Mutations in an antibody Fv against a DUF1659 domain-containing protein

The starting design is an antibody Fv whose heavy chain rests against a helical surface of a DUF1659 domain-containing protein from Sporomusaceae. All structures and binding effects here are computed predictions, not measurements.

Target sequence: MAVSKAVESSKMVLRVQTGLDAAGKAVYKNVSLSGLNPAAADADVYDAATALGGLQKDTVASVLRVDQGHLTNA

Starting design: VH: QVQLKQSGPGLVQPSQSLSITCTVSGFSFTSNYDHWVRQSPGKGLEWLGVIFTAGVSLYNTPFTSRLSINKDNSKSQVFFKMNSLQSNDTAIYYCARGSANDPFGLQYWGQGTLVTVSA VL: DILLTQSPVILSVSPGERVSFSCRASQSIDPPSHWYQQRTNGSPRLLIKYGSQLVSGIPSRFSGSGSGTDFTLSINSVESEDIADYYCQQLGNLPLTFGAGTKLELK

Here is the predicted structure of the unmutated complex.
Amino acid sequence: MAVSKAVESSKMVLRVQTGLDAAGKAVYKNVSLSGLNPAAADADVYDAATALGGLQKDTVASVLRVDQGHLTNA
Amino acid sequence: QVQLKQSGPGLVQPSQSLSITCTVSGFSFTSNYDHWVRQSPGKGLEWLGVIFTAGVSLYNTPFTSRLSINKDNSKSQVFFKMNSLQSNDTAIYYCARGSANDPFGLQYWGQGTLVTVSA
Amino acid sequence: DILLTQSPVILSVSPGERVSFSCRASQSIDPPSHWYQQRTNGSPRLLIKYGSQLVSGIPSRFSGSGSGTDFTLSINSVESEDIADYYCQQLGNLPLTFGAGTKLELK
């Protein structure tokens, strides 16, 4: 018996700093980017995020990759 | 010499899908940023989305539910598909590619595909 | 979305005159605007990158300037082949947006 994972979708999330609040703490938002090929290498995903960071006036604080898959037991 | 050549049908019935293929030749670098832009009298030039080398796609928000951009790197082809077309989708549709140093500046353009959606 | 307002809608000039195209952004953009030319029945053609960098192969009579919200494309001596529509583009935020264009025509 073997449990396997079938990845069905992947996305990239940029966390960008949009400003400061009244207390001077950083304010962030998440920019979710769908359409990531699940087999894409993490380096390629990061390169895409870096290109988007160069486009954005807001500073990219972090890059997340989210993979979603089903677990099955055959 | 870099060329982007578009193919696909020009007349579309309401509620049907539009498919355009962009074939790229003459490129010598590995990072590719392929954009789609349409041009209509009502909205001018309108950016629709981009696909990165690794297949990461970004779509302009109004189109996220009906637009799909995919690619086949081995054939140097980019595929544009948009579903549920209506008459206000009548436009010239372009593929465009950024340069290595300016991925979101549109240095290379296809010839355009006039798409007419009958009323 | 960042709105780009181009003015005037139409520029009518004689050959040899200097002409300037204006583009104003609804908020400050960085990097500065790109500029495109589109001749009748043609695809857009990139002229100026990042506000002022002339693209290889574009005649030196074209120049660009500006930062923040105000950007200018200039042709220092208009030639008949310059008859076209001209568009600015912002690339500081997604979605990428373009101005509505300025038509250059000869008197």

The prefixes H: and L: mark heavy- and light-chain residues, numbered sequentially along each chain; unprefixed residues belong to the target. In CDR-H2, H:Phe52 lies against Ala48 and Leu52, and H:Ala54 against Asp44. In CDR-H3, H:Phe104 covers Leu52 and Leu55. This design is the current lead until a variant improves on it.

(1) Mutating H:valine 56 to isoleucine, H:phenylalanine 104 to serine and L:glycine 92 to asparagine is predicted to be harmful. No reliable pose emerges. Losing the ring over Leu52 and Leu55 is a plausible cause, since the other two original residues only graze the target.

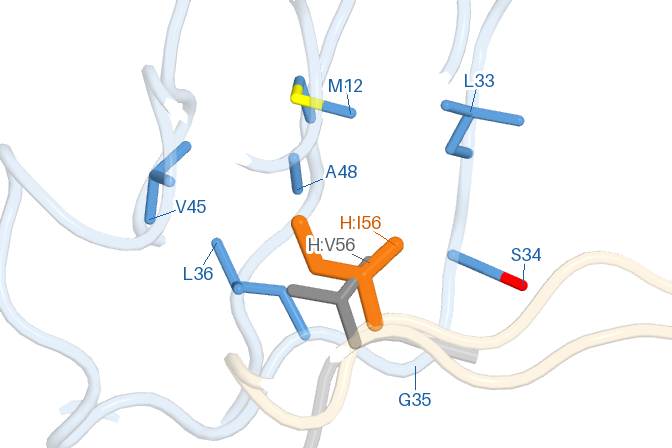
H:valine 56 to isoleucine near Leu33 and Leu36, with the old side chain gray, the new one orange and target residues blue. Here and below, any dashes link polar atoms that lie close in one sampled model; the text counts only contacts that most of the models share.

(2) With L:proline 32 to arginine in CDR-L1, the Fv is predicted to bind far better. Proline makes no stable contact, whereas arginine lies against Leu55 and hydrogen-bonds to the Gly54 backbone, probably helped by its reach and its donor-rich tip. The pose shifts, bringing H:Tyr33 onto Asp47 and H:Thr53 onto Asp44. This variant becomes the current lead.

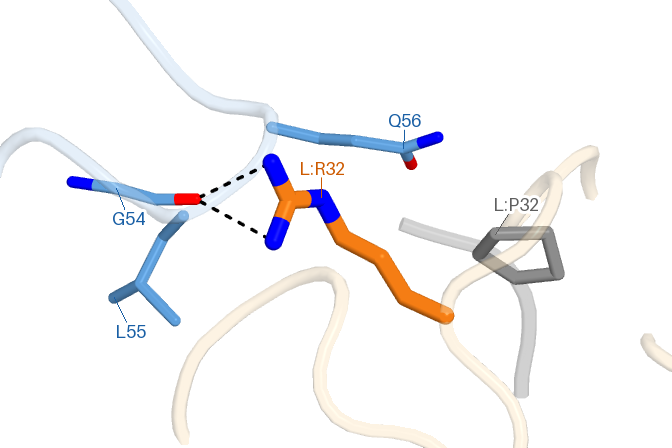
L:proline 32 to arginine, with Gly54, Leu55 and Gln56.

(3) A variant combining H:phenylalanine 104 to isoleucine with L:glycine 92 to serine is predicted to bind far worse. The ring spans Ala51, Leu52 and Leu55, but isoleucine reaches only Leu55, suggesting that hydrophobicity alone is insufficient. In CDR-L3, the serine finds no lasting partner, and the shifted pose loses the new H:Tyr33 and H:Thr53 contacts.

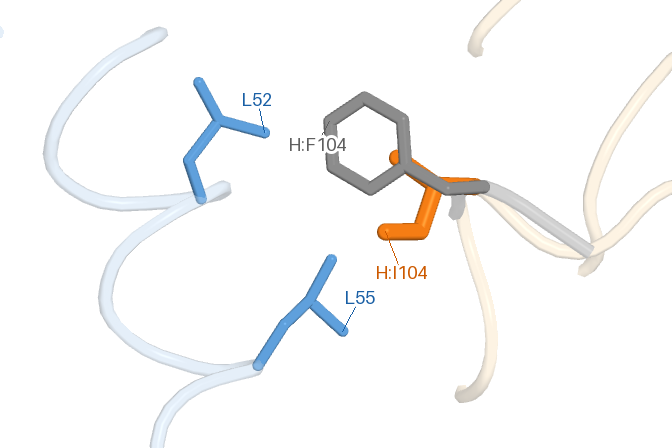
H:phenylalanine 104 to isoleucine beside Leu52 and Leu55, with the old binder overlaid on the new pose.

(4) Together, H:valine 56 to serine, L:glycine 92 to tryptophan and L:leucine 94 to tryptophan are predicted to be very harmful. In CDR-H2, serine only brushes Leu33 and Leu36, where valine sits firmly. The CDR-L3 tryptophans meet Lys57 and Leu55, respectively, but H:Leu58 leaves Leu52. Either lost nonpolar contact or added bulk could be responsible.

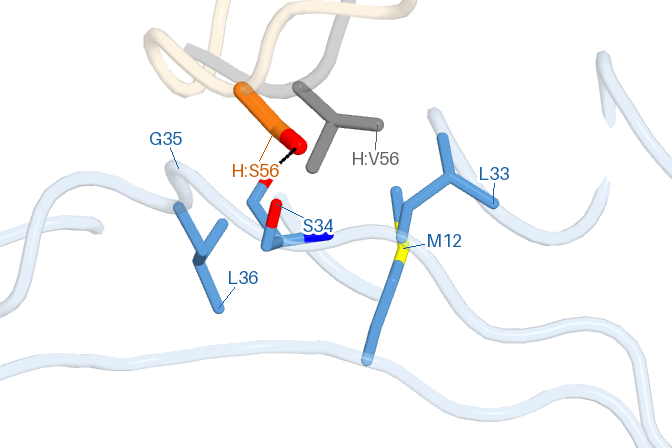
H:valine 56 to serine, with Met12 and Leu33 through Leu36.

(5) The variant carrying H:serine 57 to tyrosine, L:serine 28 to alanine and L:glycine 92 to serine is predicted to bind worse. The CDR-H2 tyrosine replaces a faint touch on Ser34 with contact along the Gly35–Asn37 loop, while contacts at both light-chain positions are unchanged. However, the pose shifts, and separating H:Tyr33 from Asp47 and H:Thr53 from Asp44 may outweigh that gain.

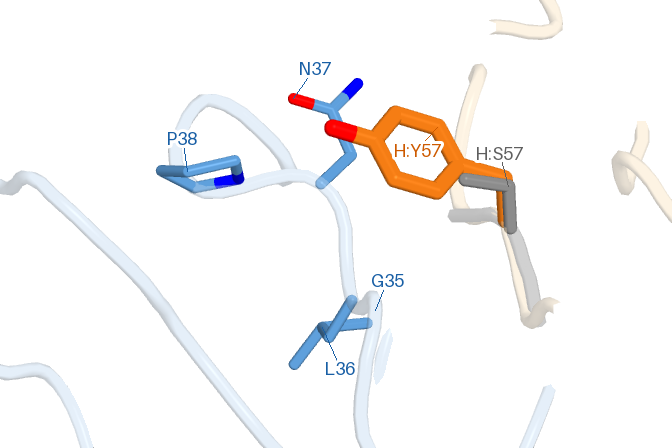
H:serine 57 to tyrosine beside Gly35 through Pro38, with the old binder overlaid on the new pose.

(6) Three CDR-H2 mutations, H:valine 56 to alanine, H:serine 57 to alanine and H:leucine 58 to methionine, are jointly predicted to be helpful. In a shifted pose, H:Ala56 meets Asp44, and flexible H:Met58 covers Leu33 and Leu36, formerly the valine's partners. H:Ala57 forms a backbone-to-backbone hydrogen bond with Asn37, and H:Ala54 replaces H:Tyr33 at Asp47. The smaller side chains may let the two loops approach, although no mutation is isolated. All three enter the current lead.

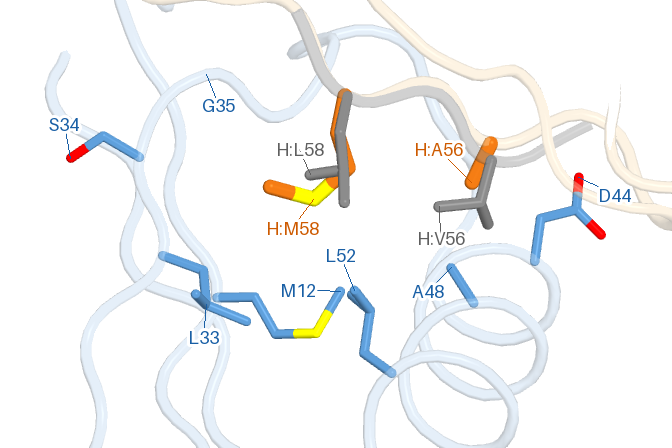
H:valine 56 to alanine and H:leucine 58 to methionine near Leu33, Asp44 and Leu52, with the old binder overlaid on the new pose.

(7) Changing L:glutamine 53 to threonine is predicted to be harmless, with no clear benefit. Neither side chain at this CDR-L2 position engages the target consistently, which likely explains the indifference. The current lead keeps glutamine.

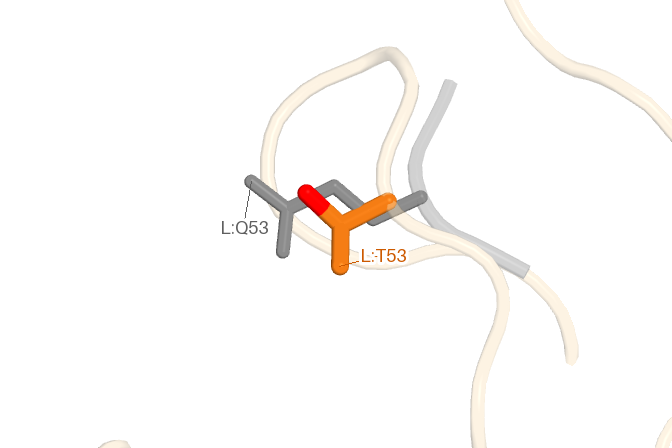
L:glutamine 53 to threonine, with no target residue close enough to draw.

(8) With H:methionine 58 to leucine, L:arginine 32 to lysine and L:glycine 51 to alanine, the Fv is predicted to bind worse. Leucine keeps Leu36 but loses Leu33. Lysine hydrogen-bonds only to the Leu55 backbone, whereas arginine in the current lead bridges Gly54 and Leu55. L:Ala51 in CDR-L2, like the glycine, has no stable contact. Either of the first two substitutions could account for the decline.

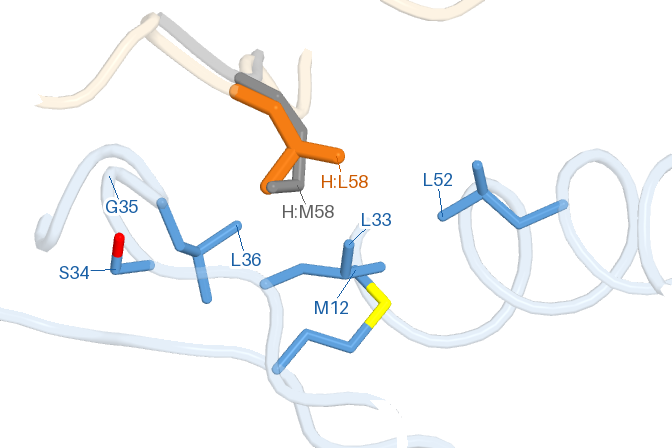
H:methionine 58 to leucine, with Met12, Leu33, Leu36 and Leu52.

(9) Pairing H:methionine 58 to tyrosine with L:leucine 91 to aspartate is predicted to be very harmful. Tyrosine contacts Val31, Leu33 and Leu52 but gives up Leu36, and the pose shifts, breaking CDR-H2 contacts with Asp44 and Asp47. In CDR-L3, aspartate presses against Leu55, which leucine only grazes; a charge on this nonpolar surface is probably costly.

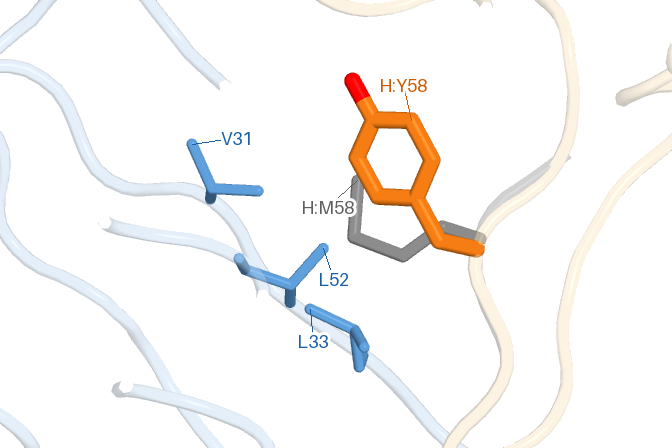
H:methionine 58 to tyrosine beside Val31, Leu33 and Leu52, with the old binder overlaid on the new pose.

(10) A variant with H:phenylalanine 52 to aspartate and L:arginine 32 to asparagine is predicted to bind far worse. It cannot be placed reliably, so its contacts are unknown. It removes both the ring over Ala48, Ala51 and Leu52 and the long side chain reaching Gly54 and Leu55, and either loss may matter.

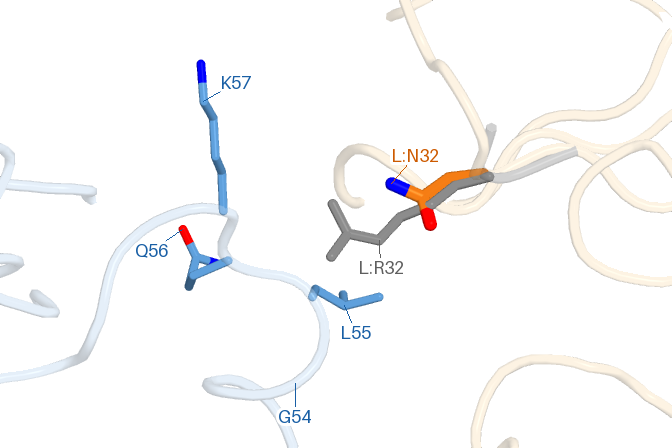
L:arginine 32 to asparagine near Gly54 through Lys57, with the variant overlaid on the earlier design's pose.

(11) After mutation of H:alanine 54 to lysine, the Fv is predicted to bind about as well. Lysine still rests on Asp44 and Asp47, but the backbone hydrogen bond to Asp47 disappears. A positive charge beside these acids apparently brings no net advantage, and the mutation is not retained.

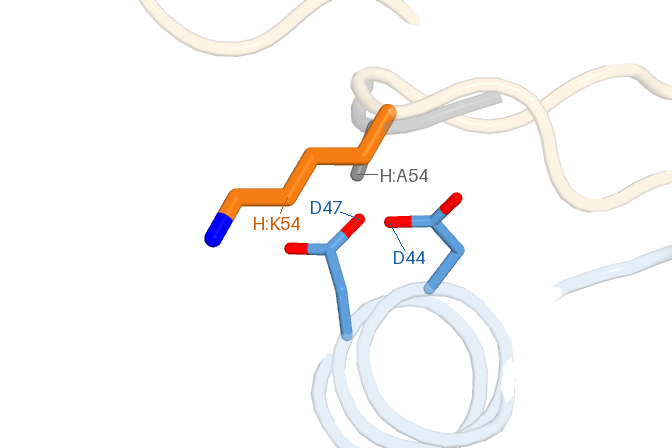
H:alanine 54 to lysine, with Asp44 and Asp47.

(12) Combining H:alanine 54 to glycine with L:leucine 96 to phenylalanine is predicted to be helpful. Glycine releases Asp47 and only skims Asp44, while the CDR-L3 phenylalanine reaches Leu55, where leucine has no stable contact. L:Tyr50 also meets Leu55, and H:Met58 adds Met12 and Gly35, although L:Arg32 loses its bond to Gly54. Fuller nonpolar packing may outweigh the lost hydrogen bonds. Both mutations join the current lead.

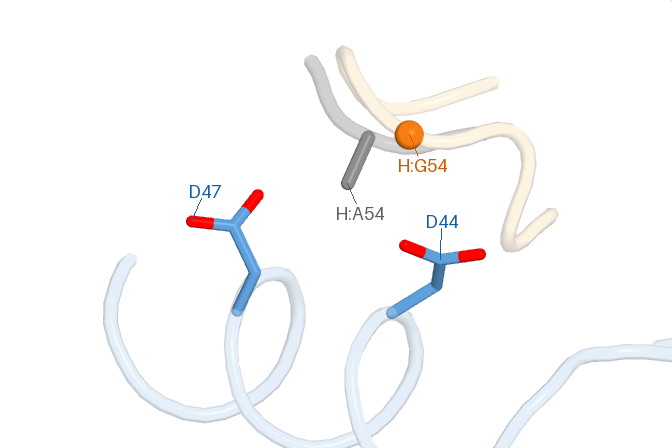
H:alanine 54 to glycine, with Asp44 and Asp47.

(13) On its own, H:phenylalanine 104 to isoleucine is predicted to be harmful. Isoleucine again retains Leu55 but loses Ala51 and Leu52, and both L:Tyr50 and L:Leu91 come away from Leu55. The broad ring appears to cover the helix while supporting neighboring light-chain contacts.

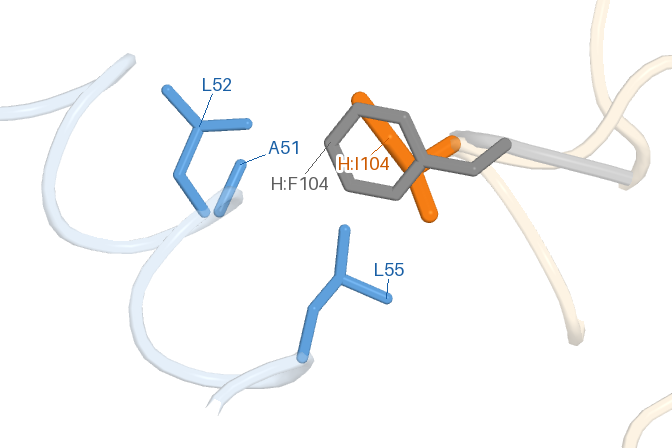
H:phenylalanine 104 to isoleucine, with Ala51, Leu52 and Leu55.

(14) The single mutation H:phenylalanine 52 to glutamine is predicted to be very harmful. No dependable pose is found, as in the variant with aspartate here. A polar side chain is probably a poor match for the nonpolar patch of Ala48, Ala51 and Leu52 that the ring occupies.

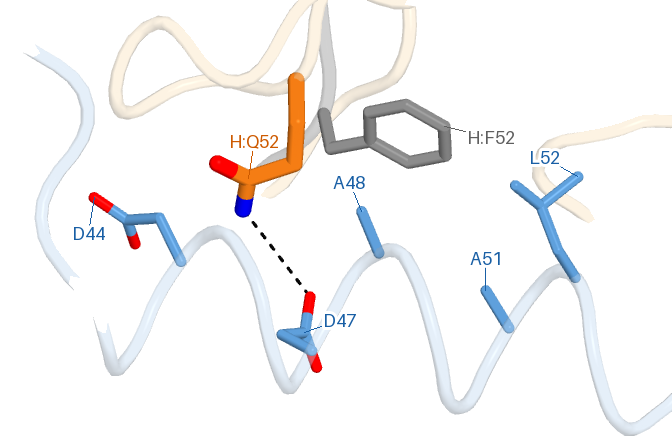
H:phenylalanine 52 to glutamine, with Ala48, Ala51 and Leu52.

(15) With H:phenylalanine 104 to histidine and L:leucine 94 to valine, the variant is predicted to bind worse. Histidine keeps Leu55 and hydrogen-bonds to the Ala51 backbone, but no longer packs against Ala51 or Leu52. Valine preserves the leucine's contact with Leu33. The new polar interaction seems not to repay the lost packing, though valine may contribute to the decline.

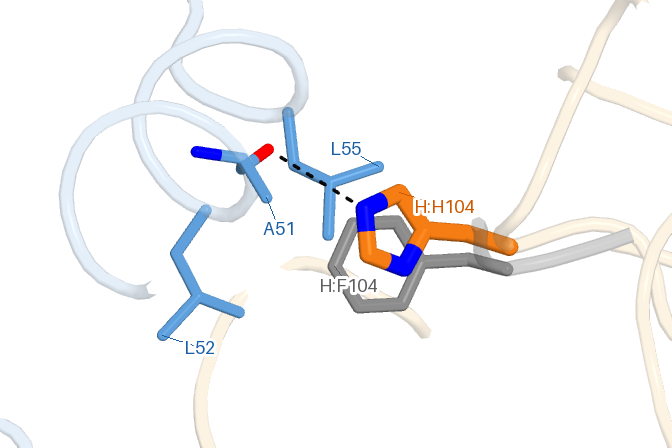
H:phenylalanine 104 to histidine, with Ala51, Leu52 and Leu55.

(16) Mutating H:alanine 57 to tyrosine and L:phenylalanine 96 to tryptophan is predicted to be harmful. Tyrosine preserves the alanine's bonds to Asn37, and tryptophan adds Leu52 to Leu55, so their own contacts do not explain the result. Extra bulk may disturb other residues, since H:Met58 loses Leu36 and H:Tyr59 loses Asn37.

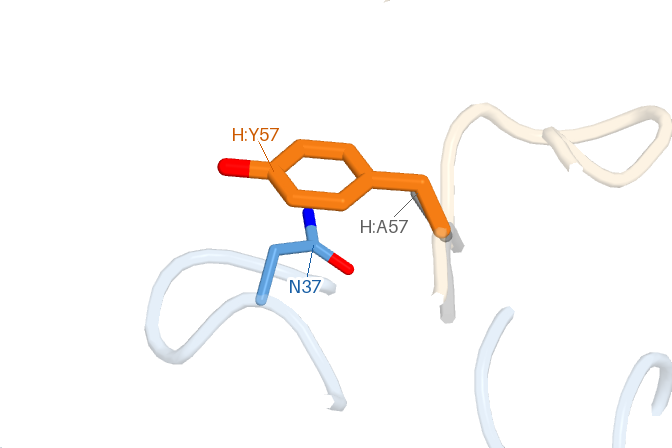
H:alanine 57 to tyrosine, with Asn37.

Variant 12 is the best design overall. It has a confidently modelled interface and is predicted to bind far better than the start. Its acquired residues are H:Gly54, H:Ala56, H:Ala57, H:Met58, L:Arg32 and L:Phe96.

Final design: VH: QVQLKQSGPGLVQPSQSLSITCTVSGFSFTSNYDHWVRQSPGKGLEWLGVIFTGGAAMYNTPFTSRLSINKDNSKSQVFFKMNSLQSNDTAIYYCARGSANDPFGLQYWGQGTLVTVSA VL: DILLTQSPVILSVSPGERVSFSCRASQSIDPRSHWYQQRTNGSPRLLIKYGSQLVSGIPSRFSGSGSGTDFTLSINSVESEDIADYYCQQLGNLPFTFGAGTKLELK

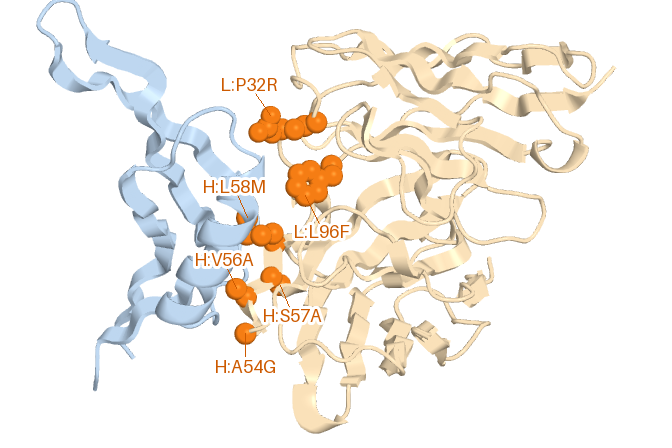
The final complex, with the target pale blue, the binder pale orange and side chains that differ from the start as orange spheres.

For this target, the predictions favor phenylalanines at H:52 and H:104, covering the helical patch of Ala48, Ala51, Leu52 and Leu55. They also favor a long hydrogen-bond donor, L:Arg32, at the Leu55 backbone, with L:Tyr50, L:Leu91 and L:Phe96 gathered around the same residue. In CDR-H2, on evidence from combined mutations, they favor small residues at H:54, H:56 and H:57 and a flexible methionine at H:58 against Met12, Leu33 and Leu36. This arrangement pairs the backbones of H:Ala57 and H:Tyr59 with Asn37 and Gly35. The predictions argue against polar replacements for H:Phe52 and smaller or more polar ones for H:Phe104. Less directly, they disfavor a negative charge beside Leu55, tyrosine at H:57 or H:58, and added tryptophans in CDR-L3.